Student: What is the target, and where does the binder sit?

Tutor: It is isoform 3 of Centromere protein S, from Euarchontoglires, or possibly one domain of it. The site runs along its helices, a largely hydrophobic surface bordered by charged residues.

Student: Here is the target sequence: MEEEAETEEQQRFSYQQRLKAAVHYTVGCLCEEVALDKEMQFSKQTIAAISELTFRQCENFAKDLEMFASICRKRQE

And this is the starting design, a three-helix minibinder of 70 residues: SSEKALIQAIKIVFRLILEDLKDKDSPKSIRLKNAINKLIIALDKIENGEISVDSEEFVNAIDEVKDAAN

The predicted pose of the binder on its target:
């Protein structure tokens, strides 16, 4: 097998960290655009907090989507 | 799966960011919008199982966002 062999826990952690990185960089860039456009400054700490909150909201929304999908599956199956 | 739902949530956020930037036409803003579009395309492929989060396509899309900030 040419793929890396990792534990299931390590694979889930790596998966989430890569998605988190995508969110953090994108939100950070947006924060910089907003700061420039509005002639204001965000601290690095503020940008990091906004990025982390954004990712946590994505996780929360994903949990809601899974809950709705489970309810729909019960009704159809 | 919860993993697919997470990808769907992230795509929604990225599309909302693109909508907010739709009237921004600076060279930096255009590069950022293009990079975000590539991220959404890569996320669609990850959701469909066509590529992985470790793929060159996804890693390169992230790097383009990083480059657009500079």
């Amino acid at each position: 097998m040419e793929e890396e062999a990792e534990t299931e826990e390590q694979q889930r952690f790596s998966y989430q960290q890569r998605l988190k990185a995508a969110v953090h960089y994108t939100v950070g860039c947006l924060c910089e655009e907003v700061a420039l456009d509005k002639e204001m400054q965000f601290s690095k700490q503020t940008i990091a907090a906004i990025s982390e909150l954004t990712f946590r909201q994505c996780e929360n929304f994903a949990k809601d989507l899974e809950m709705f999908a489970s309810i729909c599956r019960k009704r159809q199956e | 799966s919860s993993e697919k739902a997470l990808i769907q949530a992230i795509k929604i956020v990225f599309r909302l960011i693109l909508e907010d930037l739709k009237d921004k036409d600076s060279p930096k803003s255009i590069r950022l919008k293009n990079a975000i579009n590539k991220l959404i395309i890569a996320l669609d492929k990850i959701e469909n199982g066509e590529i992985s989060v470790d793929s060159e396509e996804f890693v390169n899309a992230i790097d383009e966002v990083k480059d657009a900030a500079n």

How should I read the results?

Tutor: All structures and changes in binding here come from prediction, not measurement. Each round alters the binder, starting from the best design so far, and is compared with that design.

Student: What does I7->W + I10->W do in helix 1?

Tutor: Predicted binding is greatly reduced. Binder I10 nestles against target L19, V23 and C58, while I7 only grazes target Y15 and L19. The variant has no reliable placement. Two tryptophans may be too bulky, though their effects cannot be separated.

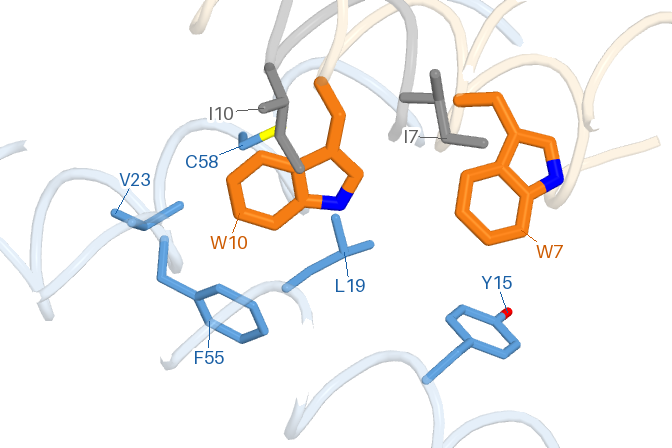
I7->W + I10->W near target Y15, L19, V23 and C58, with old side chains gray, new ones orange and target residues blue. These views use one predicted model apiece and draw its polar contacts as dashes; the text counts only contacts that most of the models share.

Student: And V53->P, in the loop before helix 3?

Tutor: It reduces predicted binding. The valine rests on target Y15 and R18. Proline's contacts are uncertain, but its rigid backbone may reshape the loop.

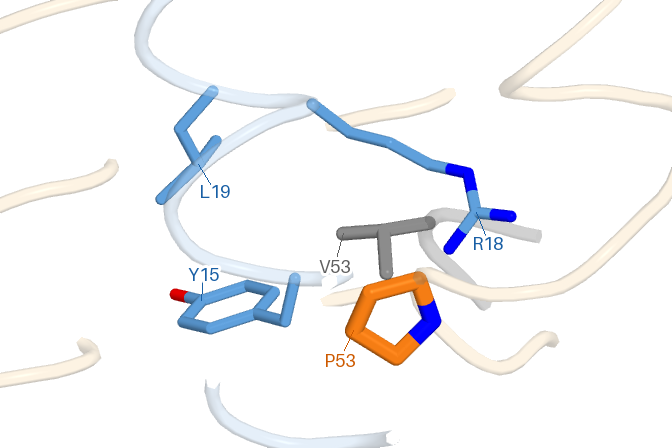
V53->P beside target Y15, R18 and L19.

Student: What about I7->M alone?

Tutor: Predicted binding is reduced. The isoleucine's faint contact with target Y15 and L19 does not explain why, and the methionine cannot be placed with confidence.

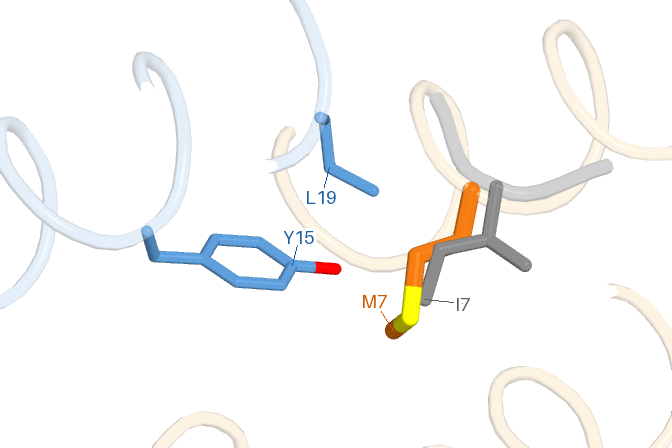
I7->M beside target Y15 and L19.

Student: How does E3->V fare, near the start of helix 1?

Tutor: This swap reduces predicted binding. The glutamate lies against target Y15, and no dependable arrangement emerges with valine. The lost charge, or valine's weaker preference for helices, could matter.

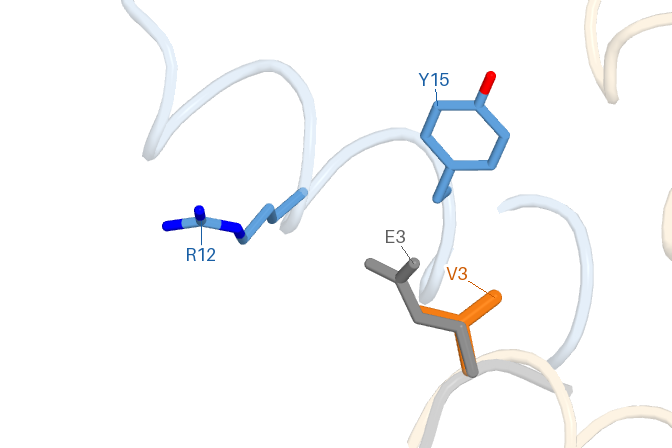
E3->V near target R12 and Y15.

Student: What happens with L6->M + A9->T along that helix?

Tutor: The pair reduces predicted binding. Binder L6 meets target L19, C58 and E59, and binder A9 meets target C58 and F61. The new contacts are unresolved. Branched threonine may crowd alanine's space, or methionine may fit less neatly than leucine.

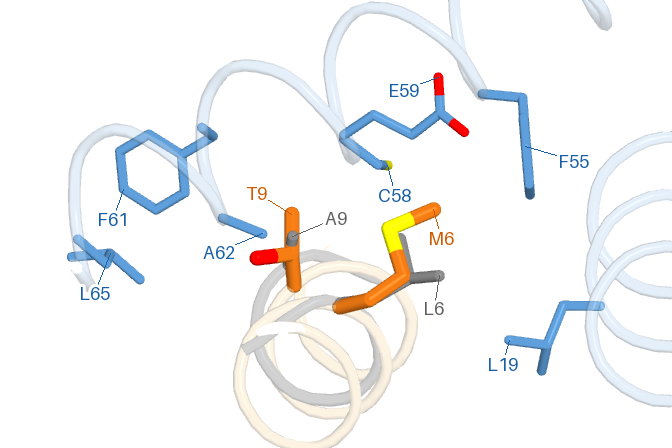
L6->M + A9->T among target L19, C58, E59 and F61.

Student: And A69->Y, at the end of helix 3?

Tutor: Predicted binding is essentially unchanged, so alanine stays. It just brushes target C29 and E32, whereas tyrosine lies against both, plus target Y25 and G28. More contact does not automatically make a better design.

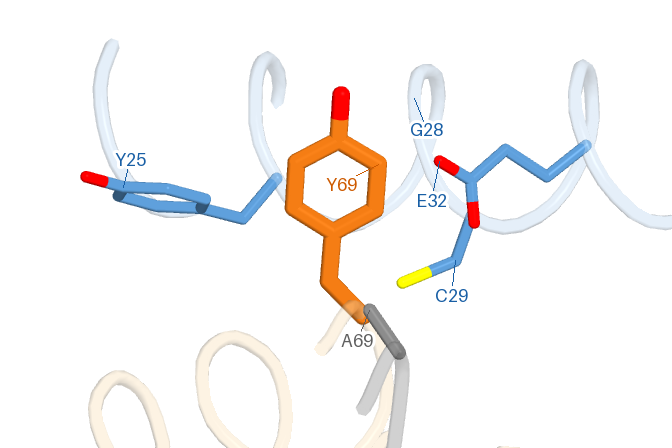
A69->Y beside target Y25, G28, C29 and E32.

Student: What does F14->Q + I36->Q do, across helices 1 and 2?

Tutor: Predicted binding is reduced. Binder F14 covers target A22, V23 and T26, and binder I36 also touches that threonine. The variant's placement is uncertain, but polar amides probably suit this mostly nonpolar patch less well.

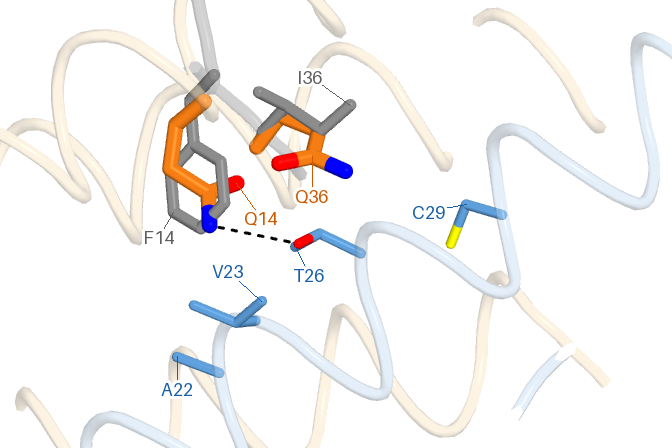
F14->Q + I36->Q near target A22, V23, T26 and C29.

Student: Suppose the round is E3->K + V53->P?

Tutor: Then predicted binding is sharply reduced. Both original residues touch target Y15, and their replacements have no trustworthy position. Proline alone costs less, which suggests that reversing the charge at binder position 3 adds to the harm.

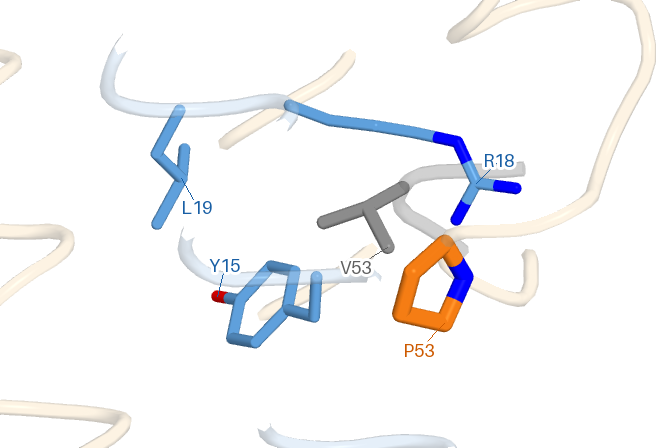
V53->P with target Y15, R18 and L19.

Student: What about V13->K, midway along helix 1?

Tutor: Predicted binding is improved, making this the best design so far. Valine touches target C58; lysine keeps that contact and reaches target T54, while binder A9 gains target A62. Lysine's long carbon chain probably supplies packing while its charged tip stays near water.

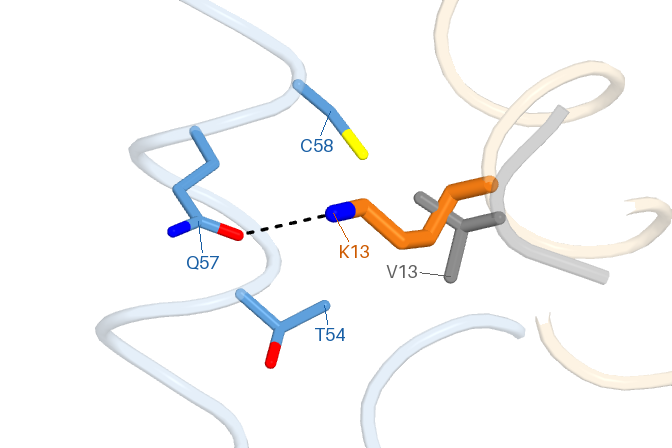
V13->K beside target T54, Q57 and C58.

Student: With K13 in place, what does I10->R + D54->R do?

Tutor: It greatly reduces predicted binding, and no convincing complex emerges. One arginine may bury a charge by target L19 and V23. The other replaces a loop aspartate that forms a salt bridge with target R18, inviting repulsion. Either could be responsible.

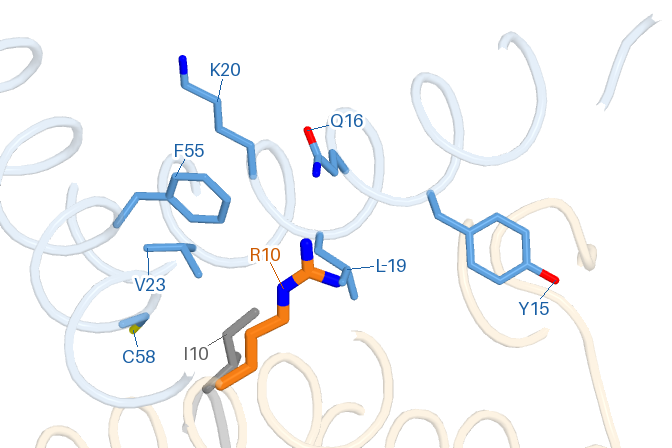
I10->R laid onto the earlier design's pose, near target L19, V23, F55 and C58.

Student: And I10->T + S26->N, the second in the loop after helix 1?

Tutor: Predicted binding is greatly improved, and both swaps are kept. Threonine retains target L19 and C58 but gives up V23. Asparagine hydrogen-bonds to target E33, which serine hardly reaches. Other contacts shift too: binder I17 moves from target L30 to T26, binder D20 picks up L30, and binder V59 replaces V53 in packing against target R18. The hydrogen bond may help, but neither swap can be credited alone.

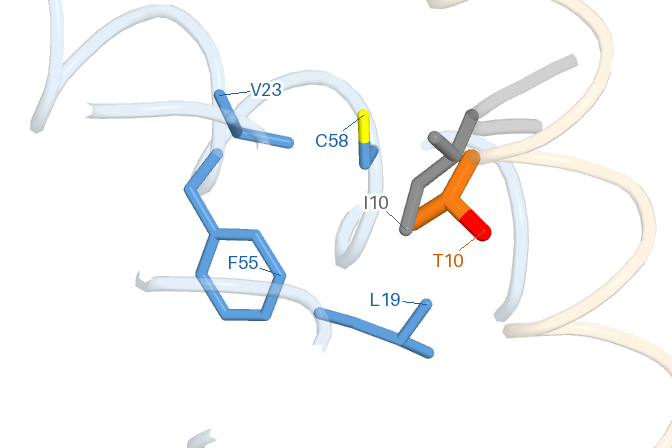
I10->T among target L19, V23, F55 and C58.

Student: How does L21->A + V59->Y turn out, in helices 1 and 3?

Tutor: Predicted binding is reduced. Tyrosine keeps valine's contact with target R18 and adds a hydrogen bond, but alanine loses leucine's hold on target L30. Binder D20 also leaves L30, and binder I36 leaves target T26. Those losses may outweigh the gains.

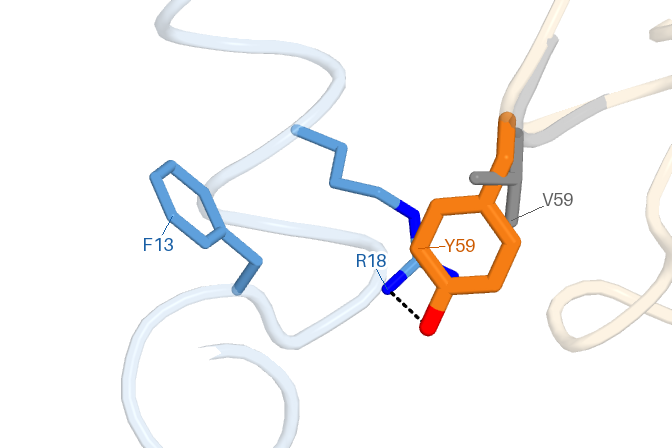
V59->Y beside target F13 and R18.

Student: What about L21->G + I62->D, in the same helices?

Tutor: Predicted binding is strongly reduced. Binder L21 leans on target L30 and binder I62 on target R18; where the variant sits is unclear. Both swaps remove hydrophobic side chains, and glycine may also loosen its helix.

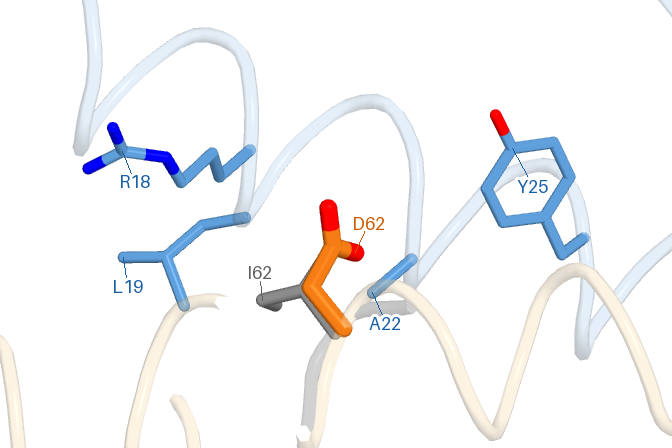
I62->D laid onto the earlier design's pose, near target R18, A22 and Y25.

Student: And V53->W + A69->Q?

Tutor: That pair greatly reduces predicted binding. Binder V53 now touches target Y15 and has a backbone hydrogen bond with target R18, while binder A69 meets target Y25. The larger replacements might crowd these spots, but there is no reliable structure to check.

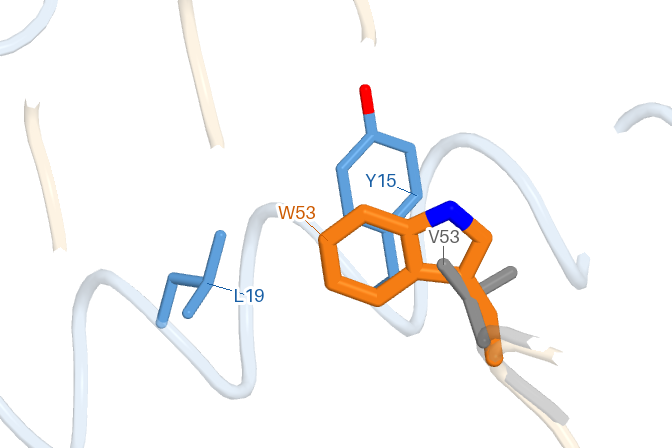
V53->W laid onto the earlier design's pose, near target Y15 and L19.

Student: What comes of L16->M + I62->Y, in helices 1 and 3?

Tutor: Predicted binding is improved, and both carry forward. Where isoleucine touches only target R18, tyrosine spans R18, A21, A22 and Y25, although binder V65 loses that Y25 contact. Neither residue at binder position 16 touches the target consistently. The broad aromatic ring is therefore the likelier cause, though it is not tested alone.

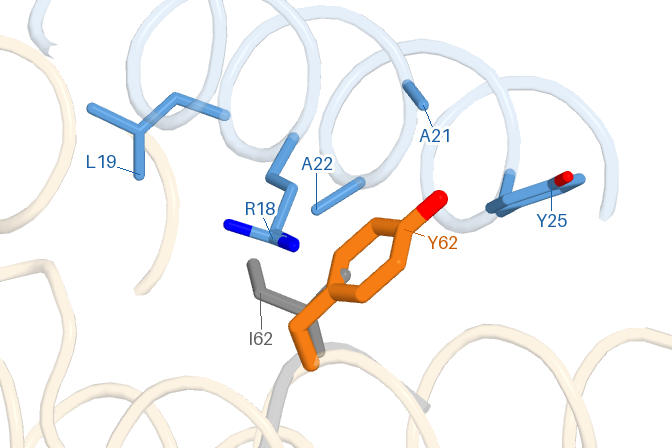
I62->Y beside target R18, A21, A22 and Y25.

Student: What does I17->N do in helix 1?

Tutor: Predicted binding is greatly reduced. Isoleucine presses against target T26, while asparagine hydrogen-bonds to it and touches target L30. Despite some gains elsewhere, binder K13 loses a hydrogen bond to target Q57, binder D20 loses target L30, and binder Y62 loses target A22. The new bond may not repay the cost of taking an amide out of water.

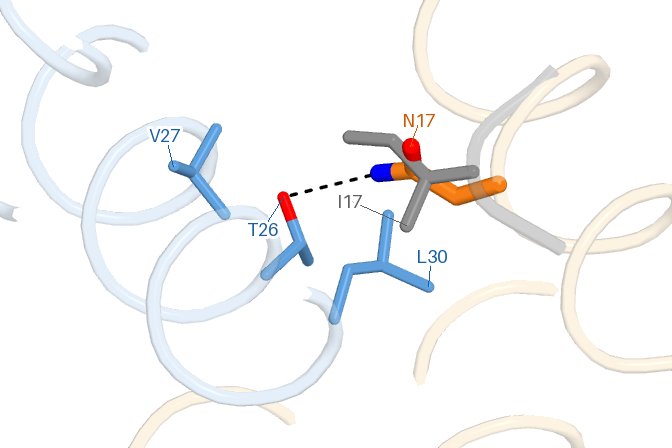
I17->N beside target T26, V27 and L30.

Student: And A9->F + V53->M?

Tutor: Together they sharply reduce predicted binding. Binder A9 tucks against target C58, F61 and A62, and binder V53 against target Y15. The new contacts are unknown. Phenylalanine may not fit alanine's space, but the loop swap could contribute.

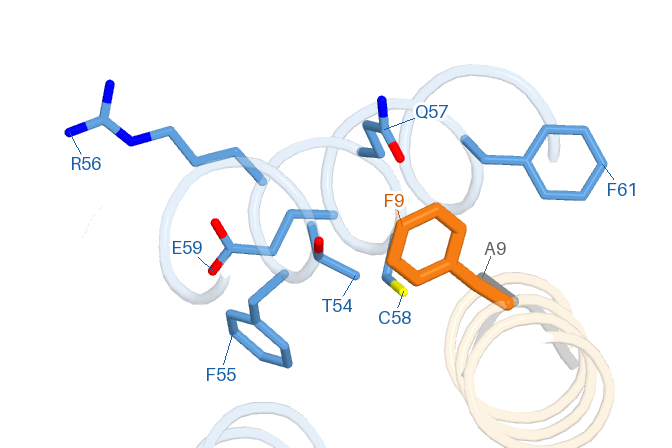
A9->F laid onto the earlier design's pose, near target Q57, C58 and F61.

Student: How about E3->F?

Tutor: Predicted binding is much reduced. An aromatic ring might seem a natural partner for target Y15, which the glutamate touches, yet no credible placement results. Along with valine and lysine, this suggests that the acidic side chain matters here.

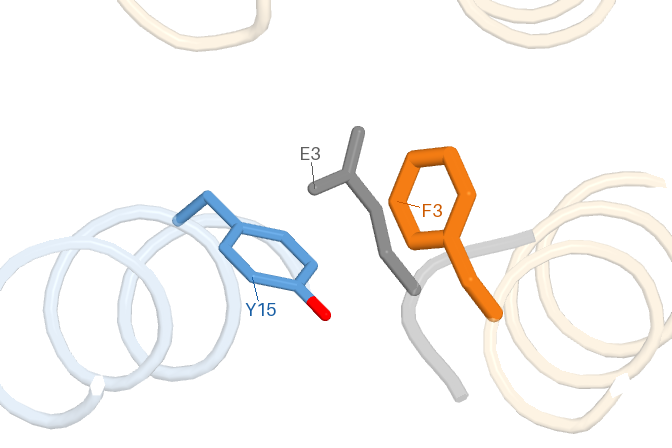
E3->F laid onto the earlier design's pose, beside target Y15.

Student: What does S2->R + T10->V do in helix 1?

Tutor: It reduces predicted binding. Arginine keeps serine's backbone hydrogen bond with target E66, adds a salt bridge to it, and touches target A62 and K63. Valine keeps threonine's contacts and regains target V23. However, binder A9, F58 and V65 lose target A62, L19 and A22, respectively. The local gains may come at the expense of the wider fit.

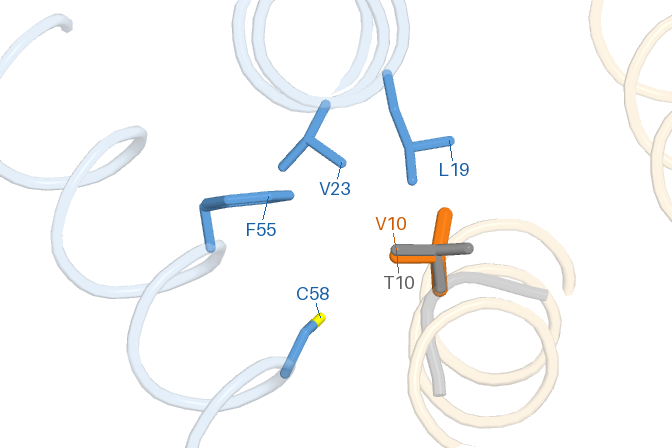
T10->V among target L19, V23, F55 and C58.

Student: Which design comes out best overall?

Tutor: The one carrying I10->T + V13->K + L16->M + S26->N + I62->Y. Its predicted binding is greatly improved over the start, and its interface is modelled with confidence. Its sequence is: SSEKALIQATKIKFRMILEDLKDKDNPKSIRLKNAINKLIIALDKIENGEISVDSEEFVNAYDEVKDAAN

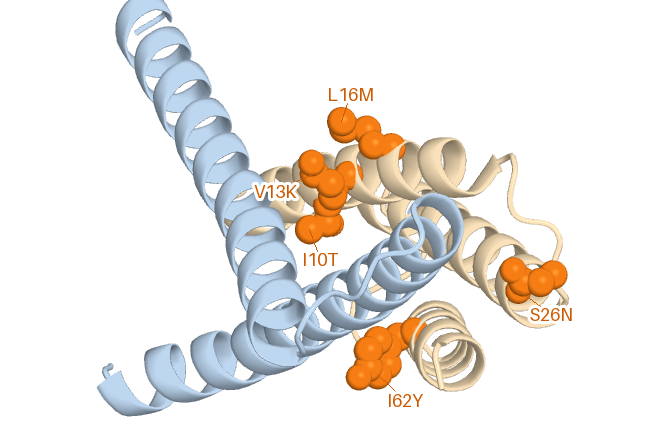
The whole final complex, with the target pale blue, the binder pale orange and side chains that differ from the start as orange spheres.

Student: So what does this target want from a binder?

Tutor: The predictions favor a close-fitting helix 1, with L6, small A9 and compact T10 against the target surface around L19, C58 and F61. Long-reaching K13 meets target T54 and Q57, and hydrophobic F14, I17 and L21 follow the target from A22 to L30. On helix 3, they favor aromatic Y62 across target R18 to Y25.

Around the edges, the favored design keeps acidic E3 and compact V53 by target Y15, hydrogen-bonds N26 to target E33, and pairs K24 and K28 with target D37 and E32. The support for binder T10, N26 and Y62 comes only from paired swaps.

The predictions weigh against bulk at binder positions 9 and 10, polar amides at 14, 17 and 36, trimming L21, and replacing E3 or V53, though much of that also rests on pairs. They give no reason to chase an extra hydrogen bond or salt bridge at the cost of the surrounding fit.